User: My target is a bacterial GAF domain-containing protein: MTTASSSASPVLSDIEQFSSLLERHGVHTALQYLNSRTSHRYTGIFRFDGDQLRNVALYDRRDPVNVVHGPDAPLEASYCILLTRQQSPLEITDAATDPRLSHLINKPVQSYCGVLIRDNEGRPFGSLCHFDTQRCQERTTDLPLMEAAADLLYNHLHPTDAK

My starting binder is a nanobody: QVQLVESGGGLVQAGGSLRLSCVVSGSISDSRILGWYRQAPGKQRELVAAIISGRSIYYVDSVKGRFTISKDNAKKTVYLQMNSLKPEDTADYFCNLKDLTSDREEVWGQGTQVTVSS

How does it sit on the target?

Model: It lies mainly against helices. In CDR2, Ile52 rests on the target's Leu12, Ile15 and Ala148, while Arg55 and Ser56 make polar contacts with target Asp151. Lys98 in CDR3 forms a salt bridge with target Glu16, and CDR1's Ile33 and framework Leu47 both meet target Leu12. Numbering is sequential along each chain, not by an antibody scheme. All structures and outcomes here are computed, with no experimental confirmation.

User: The first candidate puts threonine in place of Ile33, lysine in place of Tyr58 and aspartate in place of Arg104. On the target, Ile33 touches Leu12, Tyr58 touches Val11 and Pro144, and Arg104 grazes Glu16 and Ser20. How does binding change?

Model: Predicted binding erodes, and no reliable pose emerges. Polar side chains may suit those nonpolar partners poorly, but no single replacement can be blamed. The starting sequence remains the working design.

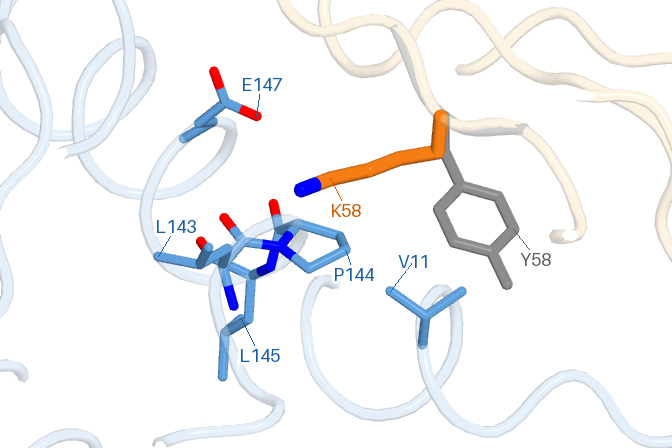
Lysine (orange) in place of Tyr58 (gray), overlaid on the earlier pose, with target Val11 and Pro144 (blue). Dashes in these pictures mark polar contacts in a single prediction; the text counts only contacts that most of the models share.

User: Binder Ser56 sits against target Ala148 and hydrogen-bonds to Asp151 and the Glu147 backbone. Is a candidate with phenylalanine in its place worse?

Model: Yes, it is predicted to be worse, so serine stays. The binder cannot be placed with confidence; the ring may be too large so close to the helix.

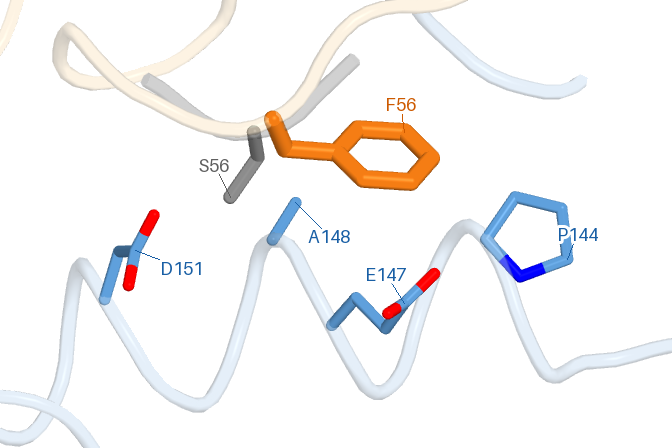
Phenylalanine in place of Ser56, with target Glu147, Ala148 and Asp151.

User: Does lysine in place of Ser56, by those same acidic target residues, strengthen the hold?

Model: No, modelled binding weakens, and lysine is dropped. The pose is uncertain, but a complementary charge probably cannot make up for a long side chain in a tight space.

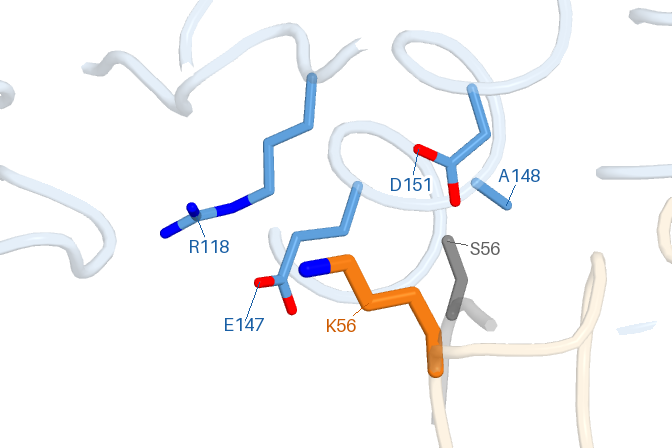
Lysine in place of Ser56, with target Arg118, Glu147 and Asp151.

User: What does proline in place of Ser56 do, given that serine's backbone also bonds to target Asp151?

Model: It lowers predicted binding and is not kept. There is no dependable pose to inspect, though proline lacks a backbone NH to donate and could distort the loop.

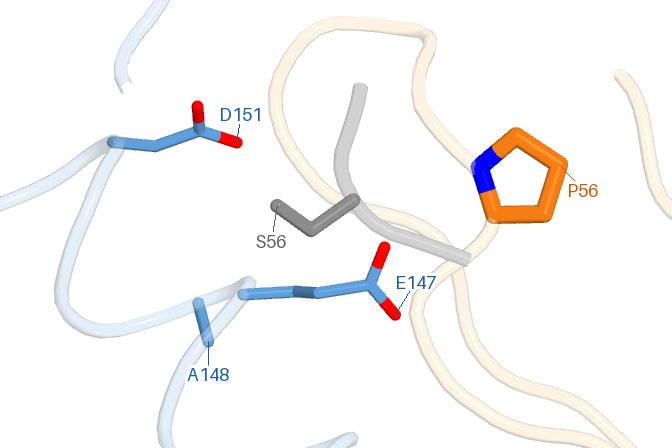
Proline in place of Ser56, overlaid on the earlier pose, with target Glu147, Ala148 and Asp151.

User: Take valine in place of Ile33, tryptophan in place of Tyr58 and tyrosine in place of Thr101. The first two positions cover target Leu12, Val11 and Pro144, and Thr101 skims target Glu23. Is this candidate worse?

Model: Yes, it is computed to be worse, leaving the working design unchanged. Without a trustworthy pose, contacts cannot explain why.

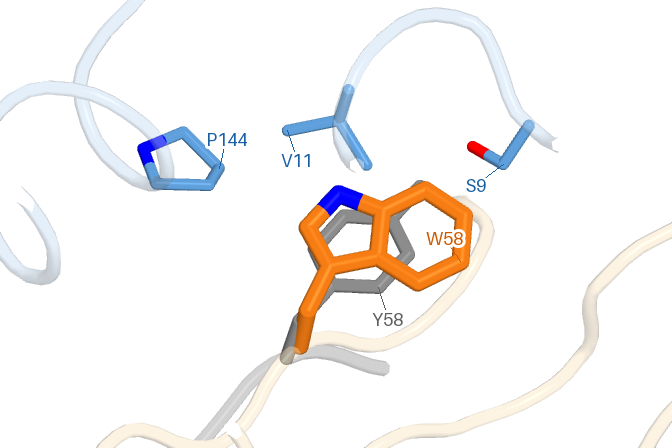
Tryptophan in place of Tyr58, with target Ser9, Val11 and Pro144.

User: Next come serine in place of Asp30, glycine in place of Ser53 and leucine in place of Lys98. On the target, Asp30 brushes Lys163, Ser53 touches Leu152, and Lys98 pairs with Glu16. Is the hold stronger?

Model: No, predicted binding stays roughly where it was, and the candidate is set aside. Ser30 gains a hydrogen bond to target Asn155, Gly53 makes little contact, and Leu98 touches Glu16 without a salt bridge. Binder Ile33 also loses target Leu12. Gains and losses may cancel.

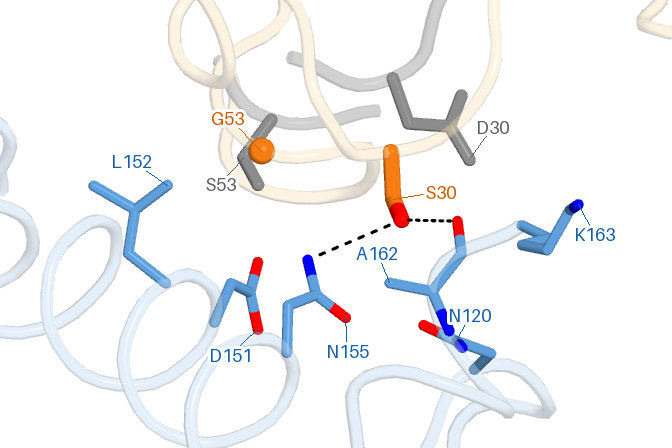
Serine in place of Asp30 and glycine in place of Ser53, with target Leu152, Asn155 and Lys163.

User: How does binding change with only asparagine in place of Asp30, which just reaches target Lys163?

Model: Predicted binding improves greatly, and this becomes the working design. Asn30 hydrogen-bonds to the backbone of target Asp161 and rests on Ala162. Binder Leu100 picks up target Leu152 as binder Ser53 eases off it. The amide can donate a hydrogen bond, which aspartate ordinarily cannot, and probably also avoids repulsion from Asp161.

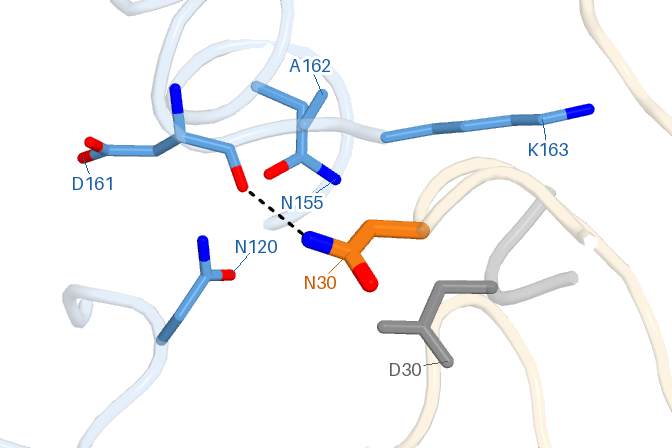
Asparagine in place of Asp30, with target Asp161, Ala162 and Lys163.

User: Now consider leucine in place of Ser27, isoleucine in place of Asn30 and leucine in place of Ser56. On the target, Ser27 grazes Lys163, Asn30 holds Asp161 and Ala162, and Ser56 meets Ala148 and Asp151. Is this worse than the working design?

Model: Yes, it is expected to bind less well and is discarded. Leu27 finds no lasting partner, Ile30 lies against target Asn155, and Leu56 against target Glu147 and Ala148, while binder Ile52 loses Ala148. Crowding and the lost hydrogen bonds at positions 30 and 56 could both contribute.

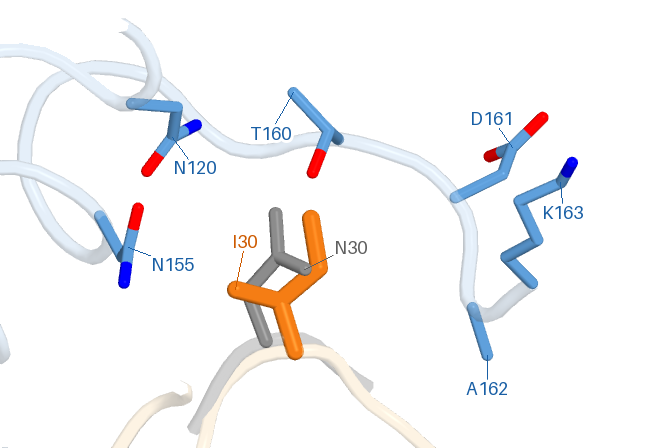
Isoleucine in place of Asn30, with target Asn155, Asp161 and Ala162.

User: Another candidate has isoleucine in place of Ser53, proline in place of Tyr58 and leucine in place of Arg104. Ser53 now skims target Asp151, Leu152 and Asn155, Tyr58 rests on target Ser9 and Val11, and Arg104 brushes target Glu16, Ser19 and Ser20. Does it hold more tightly?

Model: No, modelled binding is far weaker, so none is kept. No convincing pose forms. Bulk at position 53 or backbone strain at 58 might be responsible.

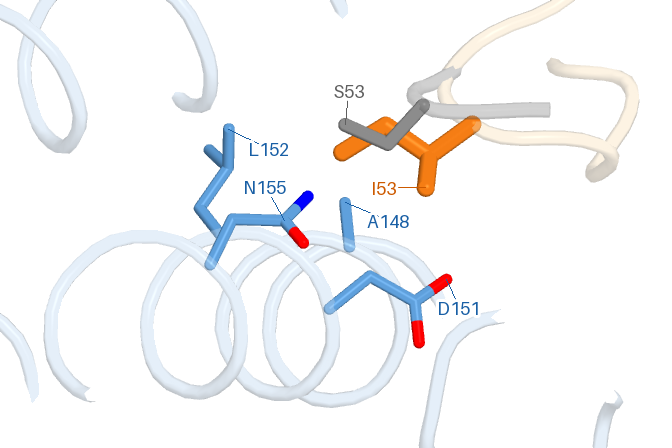
Isoleucine in place of Ser53, with target Asp151, Leu152 and Asn155.

User: What about histidine in place of Arg55, leucine in place of Tyr58 and arginine in place of Ser102? Arg55 contacts target Arg118 and Asp119 and forms a salt bridge with Asp151. Tyr58 covers target Ser9 and Val11, and Ser102 has no consistent partner.

Model: Together they boost predicted binding, and all three enter the working design. His55 keeps a hydrogen bond to the Asp119 backbone and bonds to Asp151 through its own backbone. Leu58 meets target Val11 and Leu12, while Arg102 stays unengaged. Binder Ser53 and Ser56 gain contacts, though binder Ala50 loses Leu12. CDR2 may sit more snugly overall, even without the salt bridge.

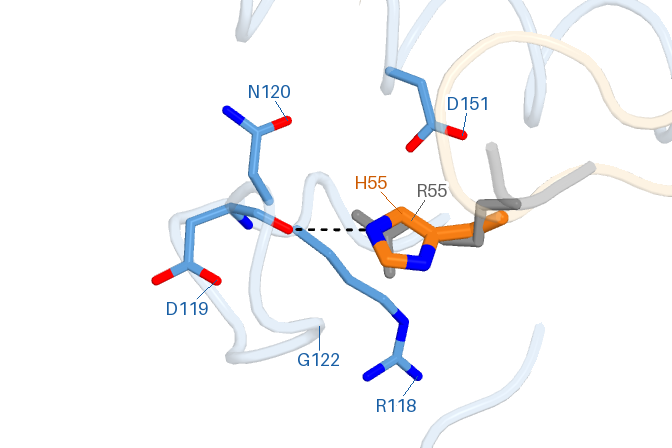
Histidine in place of Arg55, with target Arg118, Asp119 and Asp151.

User: Suppose aspartate goes in place of Ser56, tryptophan in place of Leu58 and phenylalanine in place of Leu100. On the target, Ser56 bonds to Glu147, Ala148 and Asp151, Leu58 touches Val11 and Leu12, and Leu100 touches Ser19 and Leu152. Is that worse?

Model: Yes, far worse in the prediction, so the working design stands. The pose is unresolved. Aspartate may be repelled by the target's acids, and either ring may be too bulky.

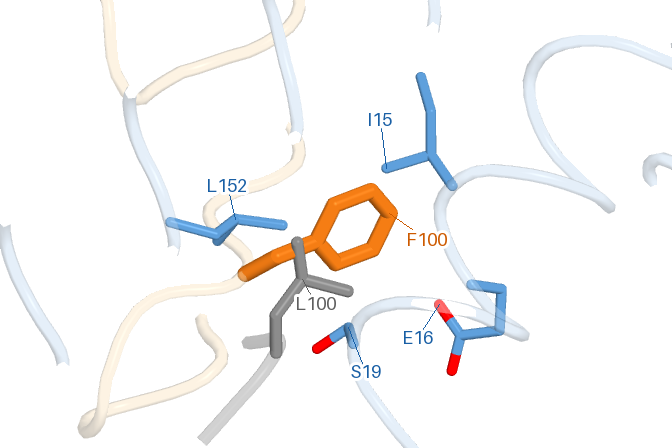
Phenylalanine in place of Leu100, with target Ile15, Ser19 and Leu152.

User: Does arginine in place of Asn30, with aspartate in place of Ser31 and histidine in place of Gly54, strengthen the hold? Asn30 bonds to target Asp161 and Ser31 to target Asn155, while Gly54 grazes target Asp151.

Model: Yes, computed binding strengthens, and all three carry forward. Arg30 hydrogen-bonds to the backbones of target Asn155 and His158. Asp31 keeps the Asn155 bond and adds target Leu152, and His54 reaches target Asn120. Binder Leu100 and Arg102 gain target Glu16 and Glu23 respectively, while binder Ser53 loses its packing against Asp151. The broader footprint plausibly explains the joint gain.

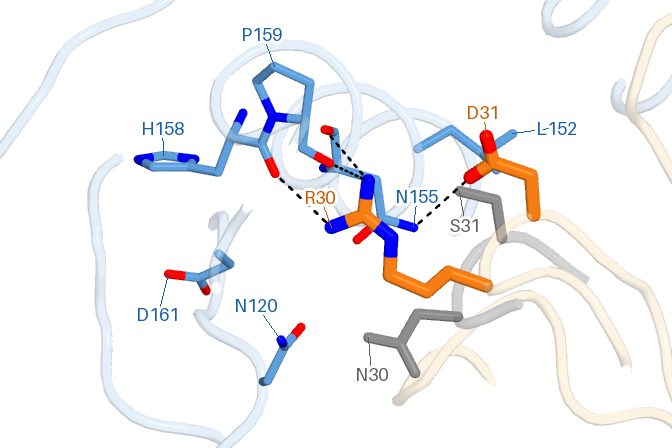
Arginine in place of Asn30 and aspartate in place of Ser31, with target Leu152, Asn155 and His158.

User: Binder Ile52 nestles against target Ile15 and Ala148. What does lysine in its place do?

Model: It sharply erodes predicted binding, so isoleucine stays. No credible pose remains, probably because burying a charge on this hydrophobic patch is costly.

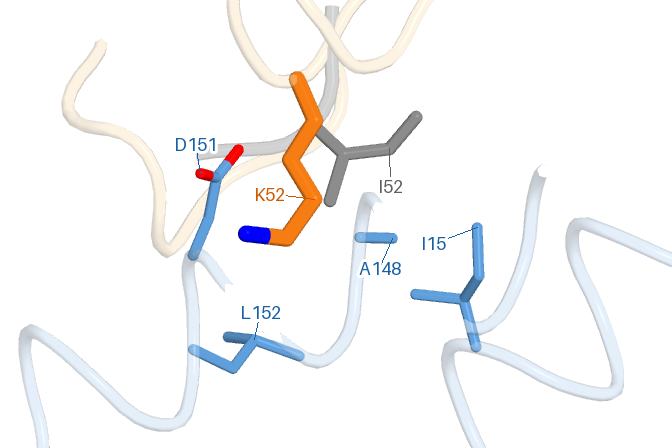
Lysine in place of Ile52, with target Ile15, Ala148 and Leu152.

User: Binder Ser56 currently touches target Ala148, bonds to its backbone, and uses its own backbone to bond to target Asp151. Is alanine in its place worse?

Model: No, it is predicted to be better and joins the working design. Ala56 fits against target Glu147 and Ala148 and retains the backbone bond to Asp151. Alongside phenylalanine, lysine and proline, this suggests that small size and an available backbone NH matter more than a hydroxyl.

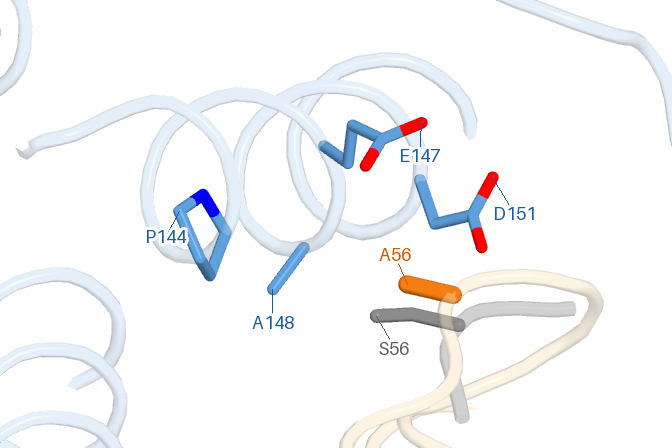
Alanine in place of Ser56, with target Glu147, Ala148 and Asp151.

User: Binder His55 lies against target Arg118 and Asp151, with hydrogen bonds to Asp119 and Asp151. Does glutamine in its place tighten the hold?

Model: No, modelled binding gets weaker, so histidine stays. Gln55 keeps the Arg118 contact and its backbone bond to Asp151. It loses the Asp119 bond and the packing against Asp151, which likely accounts for the decline.

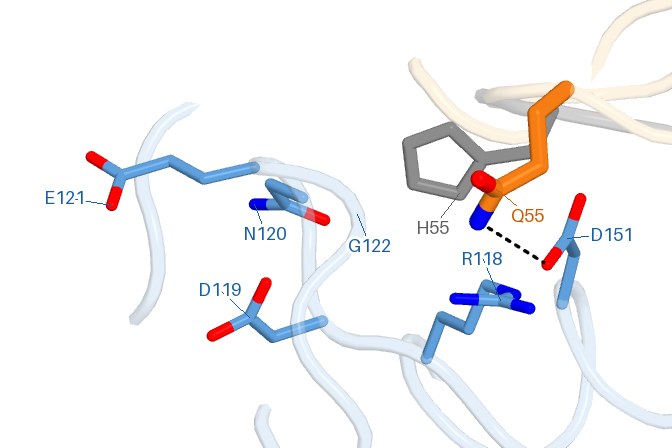
Glutamine in place of His55, with target Arg118, Asp119 and Asp151.

User: Which design is best overall?

Model: The working design with Arg30, Asp31, His54, His55, Ala56, Leu58 and Arg102, which is predicted to bind far better than the start, in a confident pose: QVQLVESGGGLVQAGGSLRLSCVVSGSISRDRILGWYRQAPGKQRELVAAIISHHAILYVDSVKGRFTISKDNAKKTVYLQMNSLKPEDTADYFCNLKDLTRDREEVWGQGTQVTVSS

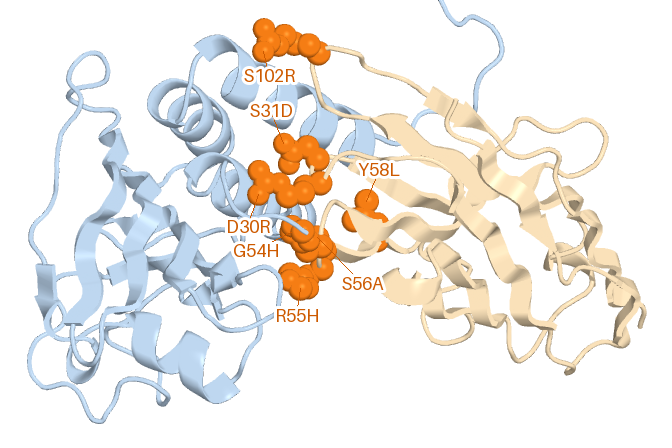
The final complex, with the target pale blue, the binder pale orange and side chains that differ from the start as orange spheres.

User: What does this target want from a binder?

Model: The predictions favor a nonpolar centre: Ile52 on target Ile15 and Ala148, Ile33, Leu47 and Leu58 around target Leu12, and Leu100 reaching target Leu152. Position 56 does best small, with its backbone free to bond to target Asp151. At 55, they favor a side chain such as histidine that lies against Asp151 and bonds to the target's Asp119 backbone.

Around that centre they favor polar partners. Position 30 suits a hydrogen-bond donor that reaches the target's backbone, while Asp31 and His54 engage target Asn155 and Asn120, although neither replacement is tested alone. In the final model, Lys98 pairs with target Glu16, Arg102 and Arg104 pair with target Glu23, and the framework holds target Ser6 and Ser7.

The predictions argue against lysine at 52, large residues or proline at 56, aspartate at 30 and glutamine at 55. Lysine, proline and tryptophan at 58 also look unpromising, but appear only alongside other replacements.